The target was phosphoribosylformylglycinamidine cyclo-ligase from Gammaproteobacteria.

Target sequence: MVEKSEIIDGSKVSDGDVLIALGSSGPHSNGYSLVRKILEVSGCDPQTTELDGKPLADHLLAPTRIYVKSVLELIEKVDVHAIAHLTGGGFWENIPRVLPDNTQAVIDESSWQWPEVFNWLQTAGNVERHEMYRTFNCGVGMIIALPAPEVDKALALLNANGENAWKIGIIKASDSEQRVVIE

Starting minibinder: GFYYKSIRLPESAEESGFSDELLEFFQIELYEAYKNGDEELFELVKQFLEDNNIEVIEVDDDQ

Computed backbone of the complex, before any changes:
Amino acid sequence: MVEKSEIIDGSKVSDGDVLIALGSSGPHSNGYSLVRKILEVSGCDPQTTELDGKPLADHLLAPTRIYVKSVLELIEKVDVHAIAHLTGGGFWENIPRVLPDNTQAVIDESSWQWPEVFNWLQTAGNVERHEMYRTFNCGVGMIIALPAPEVDKALALLNANGENAWKIGIIKASDSEQRVVIE
Amino acid sequence: GFYYKSIRLPESAEESGFSDELLEFFQIELYEAYKNGDEELFELVKQFLEDNNIEVIEVDDDQ
């Protein structure tokens, strides 16, 4: 039996690491108190309102994506430094919790398009951008930090497992109080 | 009688080299696999954790 010892506690995260995102299937049951409020004030019937040719309800209730199989294979084959699961608190709260204090996550907002359900929620609820990234995952279910040379291998493995994986940002060395920047 | 199964990792899992956040992710995913009846996924995750010296604890919460 080969002894396996892997350190994935954020301590290996360093300046120049790359952030890979895994696409979400929808809100993943996060932010539903706000979703209910938006539906209430908009007067929208989610079963008859359509986005992209299907009911809004289908977008809102899409089954939560299960990432663990992809994550296990990635850990075994790639030098993974940190893994964030974007649940309640979204980008702002979940990402700093897995990073060492002297780093900042810099998210490239142009690297993806929000799934239409999030555009709808923002518009219908008049929700500010900062709150969208706190309350909702905005199409990103997981963020993984790893060394730049590992990126191509990681993307190939993740996409072969059926994930929608892309480079969403980088890690910078930083003493800023702002731990996550979305620009 | 009916019961709910609790799936959790032991306190010693914190010595695994995995962050608390990653351990929580595994615990949640084990529970979801169990709830969904995905035995293959459950055993896959359980075996991975055991290979990393983390024993999965399955406890009946409801007697």

All structures and binding effects described here were computed, and would need experiments to confirm them.

## Step 1

G17V/F25L/L41M/F48Y was made on the starting design, the first template. Binder Phe25 lay against target Tyr67, Val68, Val71, His85 and Met142, while Gly17, Leu41 and Phe48 met target Ile8, Val68 and Leu72, respectively. Compared with the template, the edits were predicted to reduce affinity sharply. No reliable pose emerged; leucine may have been too small for Phe25's broad patch.

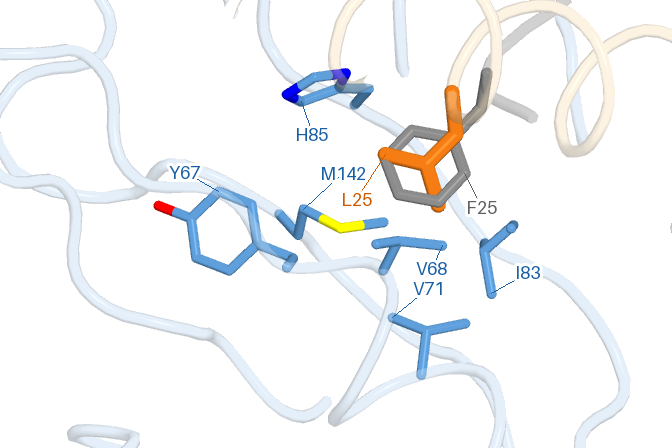
F25L near target Tyr67, Val68, His85 and Met142, with the old side chain gray, the new orange and the target blue. Only one of the repeated predictions is pictured each time, with dashes for its possible hydrogen bonds; a bond that most other predictions lack is treated as absent in the text.

## Step 2

Before G17V/E29I/N52Y, binder Gly17 hydrogen-bonded backbone to backbone with target Ile8, Glu29 touched target Val68, and Asn52 grazed target Lys4. With these edits, the binder's modelled hold loosened greatly. Its placement became uncertain, perhaps because valine restricted a loop that needed glycine's flexibility.

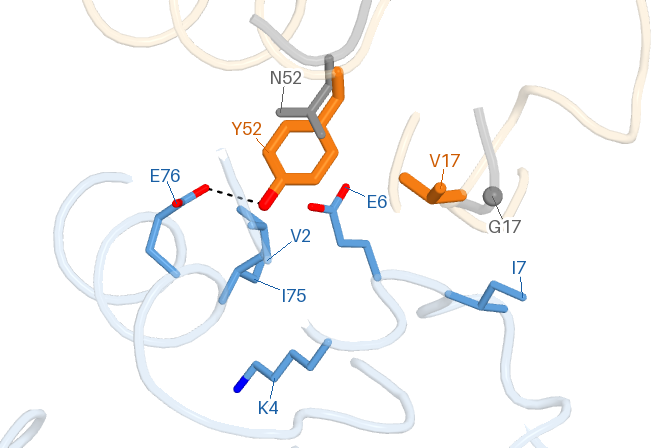
G17V and N52Y near target Lys4, Glu6 and Ile75.

## Step 3

Among the binder residues changed by Y4D/I7A/V45A/V59E, only Val45 steadily touched the target, at Val68 and Leu72. The variant was predicted to be a much weaker binder than the template. It found no dependable pose, and the alanines may have stripped packing from both interface and fold.

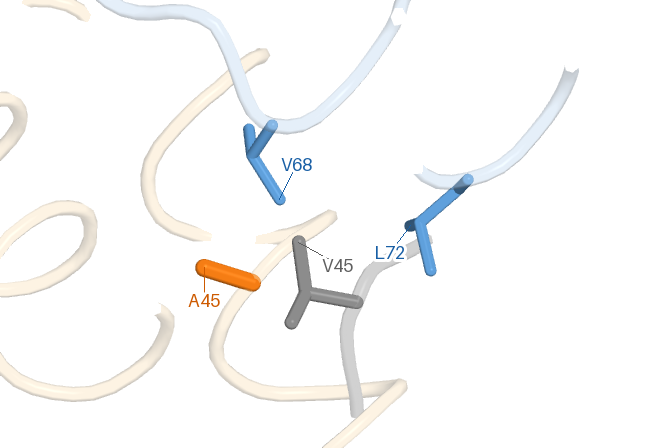
V45A beside target Val68 and Leu72.

## Step 4

S16K/F26W/L41Y/L44M replaced binder Ser16, which brushed target Glu6, and three side chains covering target Val68 and Leu72. It greatly weakened computed binding. No convincing complex formed, possibly because tryptophan and tyrosine crowded that surface.

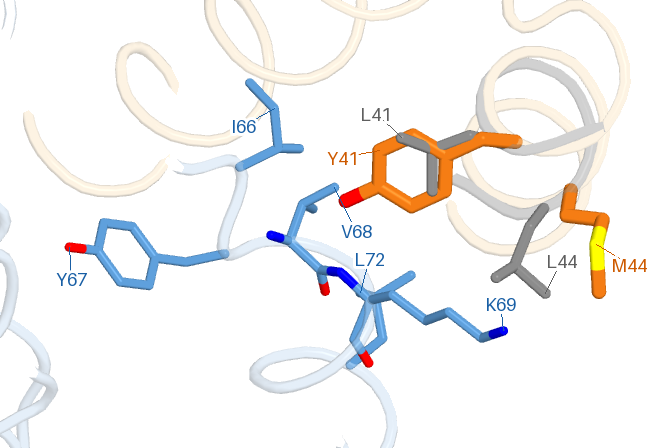
L41Y and L44M laid onto the template's pose, near target Val68, Lys69 and Leu72.

## Step 5

S16N/F18E/E21R changed binder Ser16 again, along with Phe18, which rested on target Ile8, and Glu21, which met target Arg97 and Val98. In the prediction, it seemed to diminish affinity severely. The pose was unresolved, but a charge against Ile8 and an arginine facing Arg97 were plausible costs.

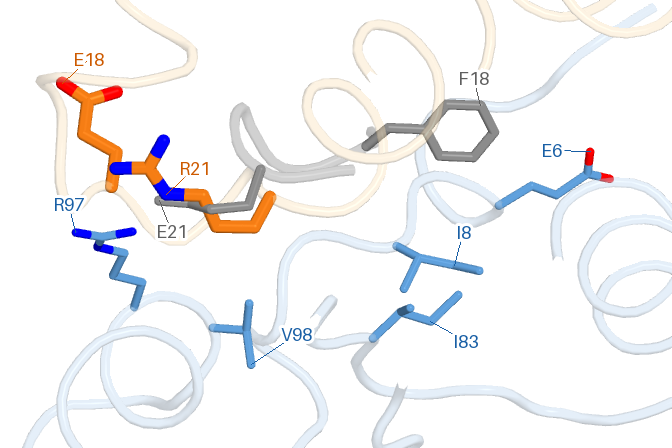
E21R and F18E near target Ile8, Arg97 and Val98.

## Step 6

S16N/S19D/F25L altered binder Ser16, Phe25 and Ser19, which bonded to target Ile8's backbone and touched target Asp9. Relative to the template, it was predicted to reduce affinity greatly. No trustworthy pose remained; repulsion from Asp9 may have compounded the loss of the aromatic ring.

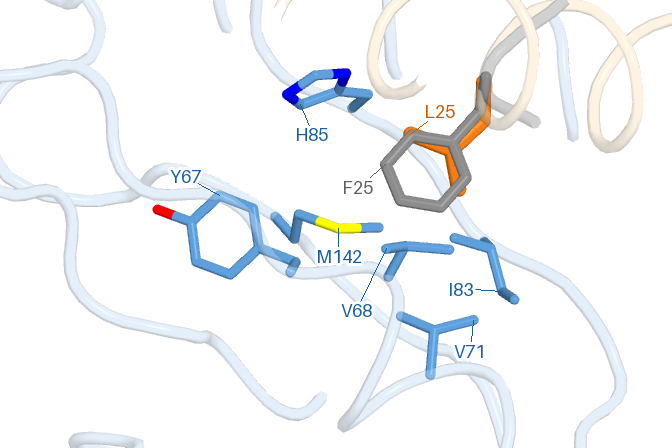
F25L near target Tyr67, Val71 and Met142.

## Step 7

L41D/L44M/V45T/F48I rewrote the binder's second helix where it covered target Val68, Leu72 and Ile75. The predicted hold loosened. The binder shifted, placing Asp41, Met44, Thr45 and Ile48 on target Ile66, Lys69, Val68 and Leu72, respectively. Despite gains elsewhere, its loop lost packing and backbone pairing with target Ile8, suggesting that this helix helped position the loop.

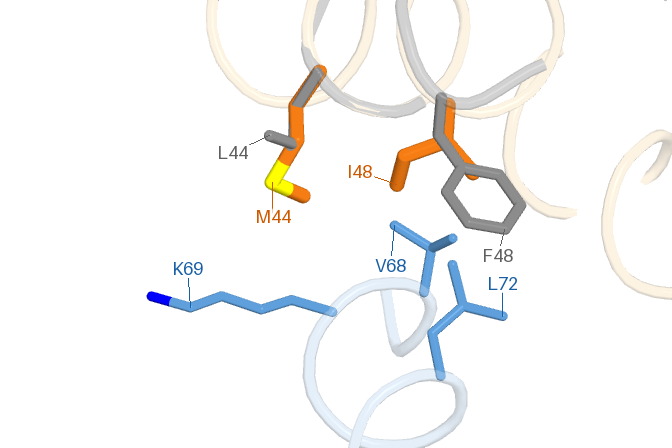
F48I and L44M near target Val68, Lys69 and Leu72, with the old binder laid onto the new pose.

## Step 8

Before E21I/F25L/E29L/N52Q, binder Glu21 met target Arg97, Phe25 and Glu29 shared target Val68, and Asn52 skimmed target Lys4. Set against the template, the variant was a far weaker binder in the model. It could not be placed reliably, and losing Phe25 was again a suspect.

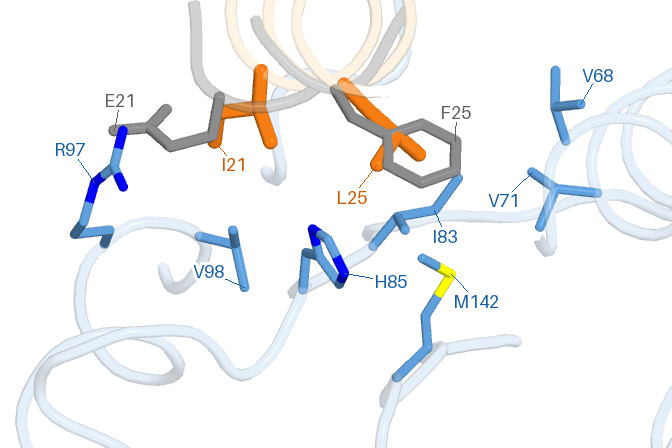
F25L and E21I near target Val68, His85 and Arg97.

## Step 9

L22M/F25Q/E29R/F48V changed binder Leu22, seated on target Ile8 and Ile83, and three residues around target Val68 and Leu72. It weakened predicted binding drastically. The pose was uncertain; polar glutamine and small valine probably made poor substitutes for two rings on a hydrophobic surface.

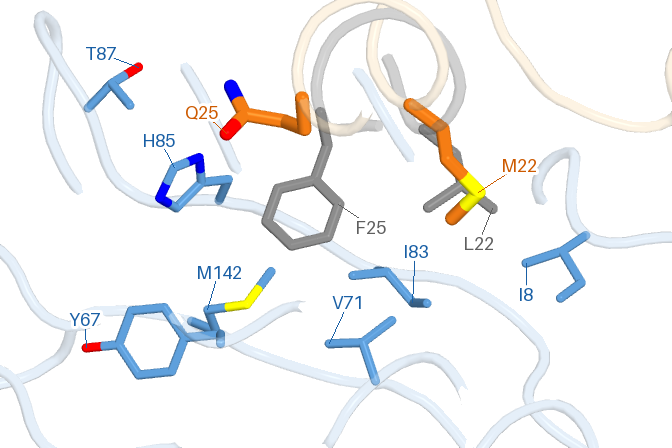
F25Q and L22M laid onto the template's pose, near target Ile8, Ile83 and His85.

## Step 10

In E21P/E32L/A33L/D51N, only binder Glu21 had previously held steady contacts, with target Arg97 and Val98. The edits seemed to enhance computed affinity, and this variant became the template. Pro21 kept those contacts, Leu32 and Leu33 reached target Ile66, and Asn51 grazed target Glu3. Binder Ile28, Glu29 and Leu41 also gained target His85, Ile66 and Lys69, respectively. Covering Ile66 likely helped, and proline often suits a helix's start, but neither effect was isolated.

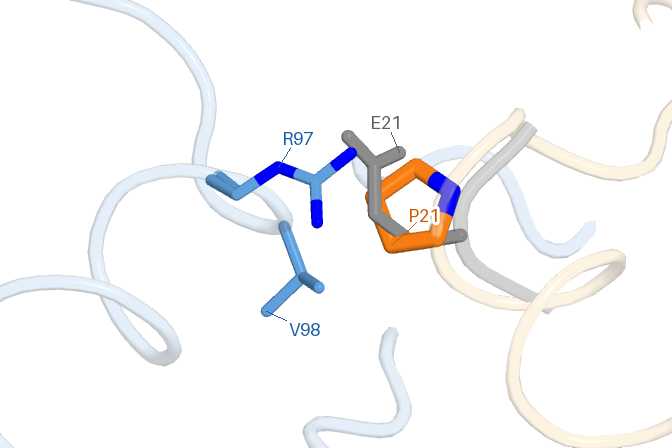
E21P beside target Arg97 and Val98.

## Step 11

F25E/F26L/E29D/N51R replaced two binder rings on target Val68, the peripheral Asn51, and Glu29, which hydrogen-bonded to the backbone of target Tyr67 and Val68. Compared with the new template, it was expected to reduce affinity steeply. No clear pose survived, plausibly because burying a charge in Phe25's place was costly.

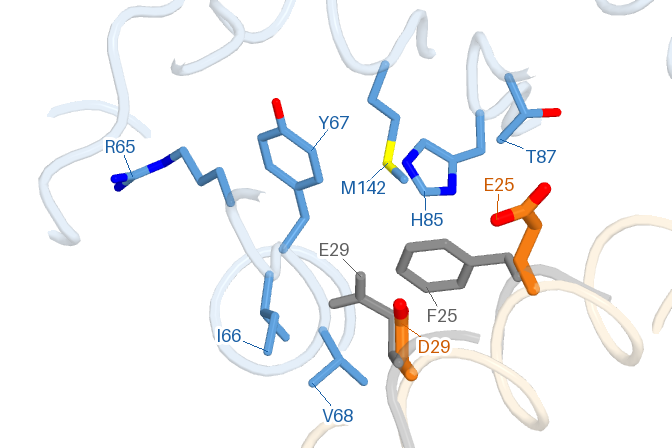
F25E and E29D near target Ile66, Tyr67 and Val68.

## Step 12

S16A/I28V/E29D shortened binder Ser16, near target Glu6, Ile28, on target His85, and Glu29, bonded to the target's backbone. The modelled hold loosened greatly. Yet Val28 and Asp29 kept their partners, hydrogen bonds included, and Ala16 brushed target Lys4. The contacts did not explain the loss.

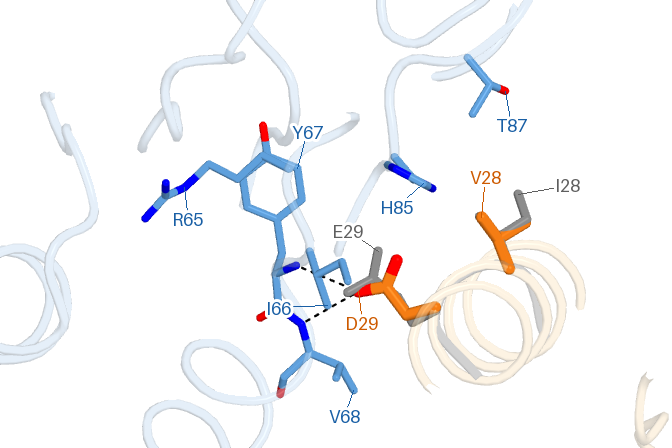
E29D and I28V near target Tyr67, Val68 and His85.

## Step 13

Before S19A/E24R/F25Y, binder Ser19 touched target Asp9, Glu24 formed a salt bridge with target Arg97, and Phe25 occupied its patch. The variant was predicted to bind far more weakly than the template. Ala19 paired with target Ile8's backbone, but Arg24 lost the bridge. Tyr25 bonded to the backbone of target Tyr67 and Val68 while binder Glu29 lost those bonds, suggesting that the hydroxyl displaced a better partner.

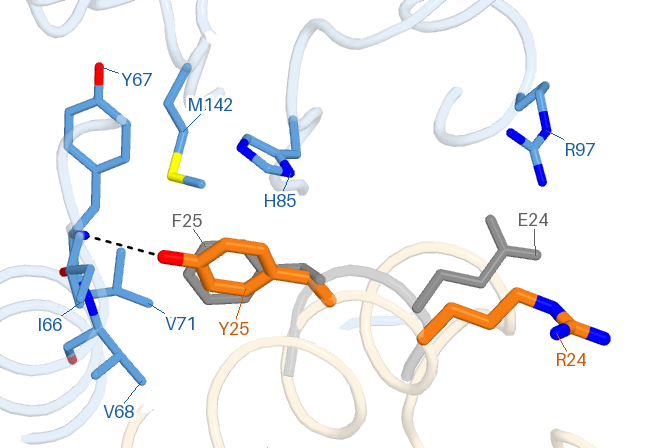
F25Y and E24R near target Tyr67, Val68 and Arg97.

## Step 14

L44I/Q47K/V59E changed binder Leu44, which lightly touched target Leu72, and two residues without steady contacts. It strengthened predicted binding and was carried forward as the template. Ile44 still only grazed Leu72, and Lys47 and Glu59 gained no partners, so the contacts left the improvement unexplained.

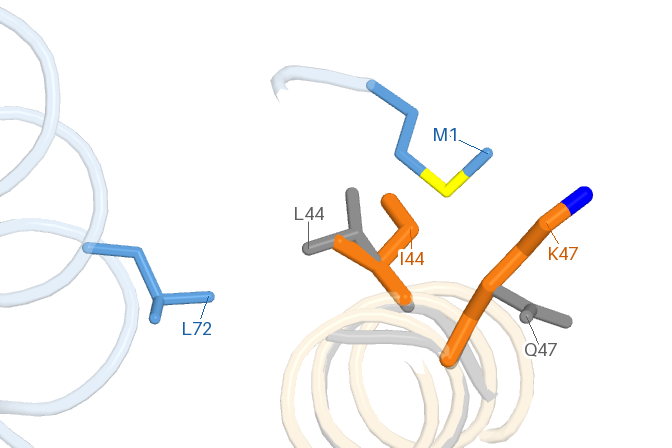
L44I and Q47K with target Met1 and Leu72.

## Step 15

L22F/L33I/N51D altered binder Leu22, on target Ile8 and Ile83, Leu33, on target Ile66, and the unengaged Asn51. It seemed to diminish modelled affinity. Phe22 and Ile33 kept those partners and Asp51 brushed target Met1 and Lys4, but binder residues 17 to 19 released Ile8. The bulkier Phe22 may have pushed that loop away.

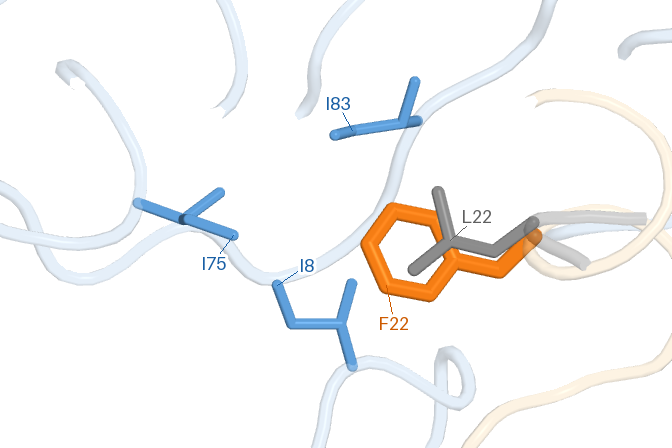
L22F near target Ile8, Ile75 and Ile83.

## Step 16

Before F18A/L22I/L33W/N52G, binder Phe18 and Leu22 shared target Ile8, Leu33 covered target Ile66, and Asn52 skimmed target Lys4. Against the template, the edits were predicted to reduce affinity heavily. No credible pose emerged, perhaps because Ile8 lost its hydrophobic cover.

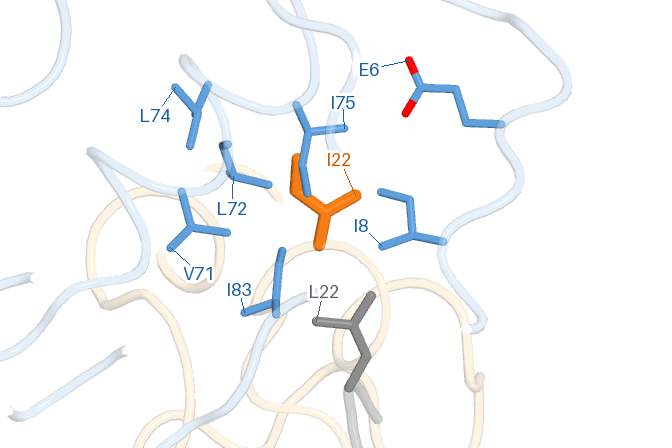
L22I laid onto the template's pose, near target Ile8 and Ile83.

## Step 17

P21L/F25L/N52D replaced binder Pro21, on target Arg97 and Val98, along with the central Phe25 and peripheral Asn52. The computed hold loosened greatly. As with every earlier F25L variant, the binder had no reliable placement, again implicating the missing ring.

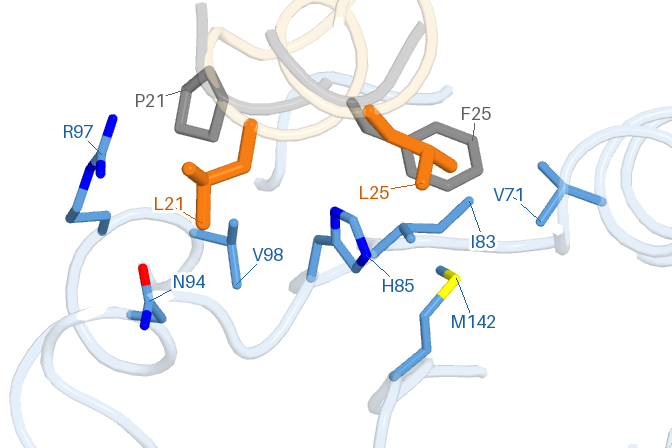
F25L and P21L near target His85, Arg97, Val98 and Met142.

## Step 18

P10R/Q27E/Y34I changed three binder residues lacking steady target contacts. The variant was predicted to be a roughly equivalent binder, and the template was retained. The new side chains also stayed off the interface, which probably explained the tolerance.

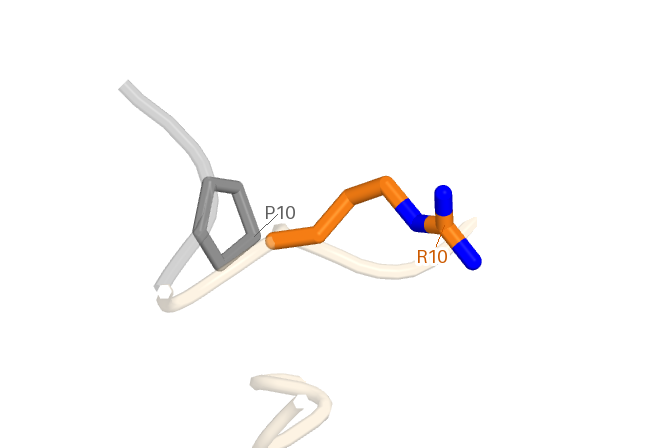
P10R, with no target residue near enough to draw.

## What the target wanted

The best design came from step 14 and carried E21P/E32L/A33L/L44I/Q47K/D51N/V59E. It was predicted to bind far better than the start, with a confidently modelled interface.

Final sequence: GFYYKSIRLPESAEESGFSDPLLEFFQIELYLLYKNGDEELFEIVKKFLENNNIEVIEEDDDQ

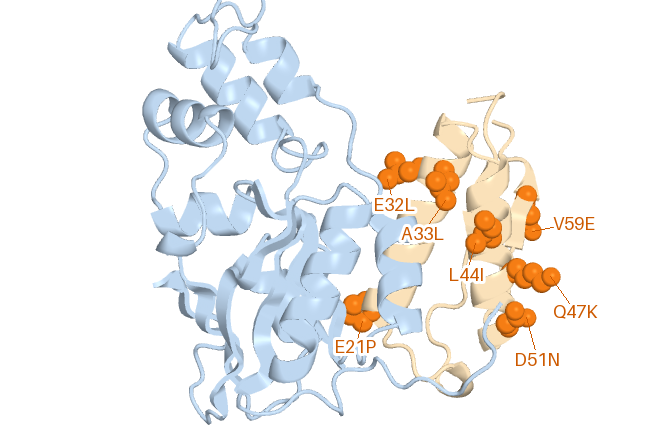
The final complex, with the target pale blue, the binder pale orange and side chains differing from the start as orange spheres.

The predictions favored a closely fitted hydrophobic face centered on binder Phe25, against target Tyr67, Val68, Val71, His85 and Met142. Binder Phe26, Leu41, Val45 and Phe48 covered target Val68 and Leu72. Binder Leu32 and Leu33 extended the face to target Ile66, Ile28 met target His85, and Pro21 rested on target Arg97 and Val98. Target Ile8 took nonpolar packing from binder Phe18 and Leu22, and backbone hydrogen bonds from binder Gly17 and Ser19. Two binder glutamates supplied polar anchors: Glu24 to target Arg97, and Glu29 to the backbone of target Tyr67 and Val68.

The predictions argued against replacing binder Phe25 or Glu29, even conservatively, reversing Glu24's charge, disturbing the residues around target Ile8, or adding bulk or polarity over target Val68 and Leu72. Because edits always came in groups, these preferences remained inferences, best supported at Phe25.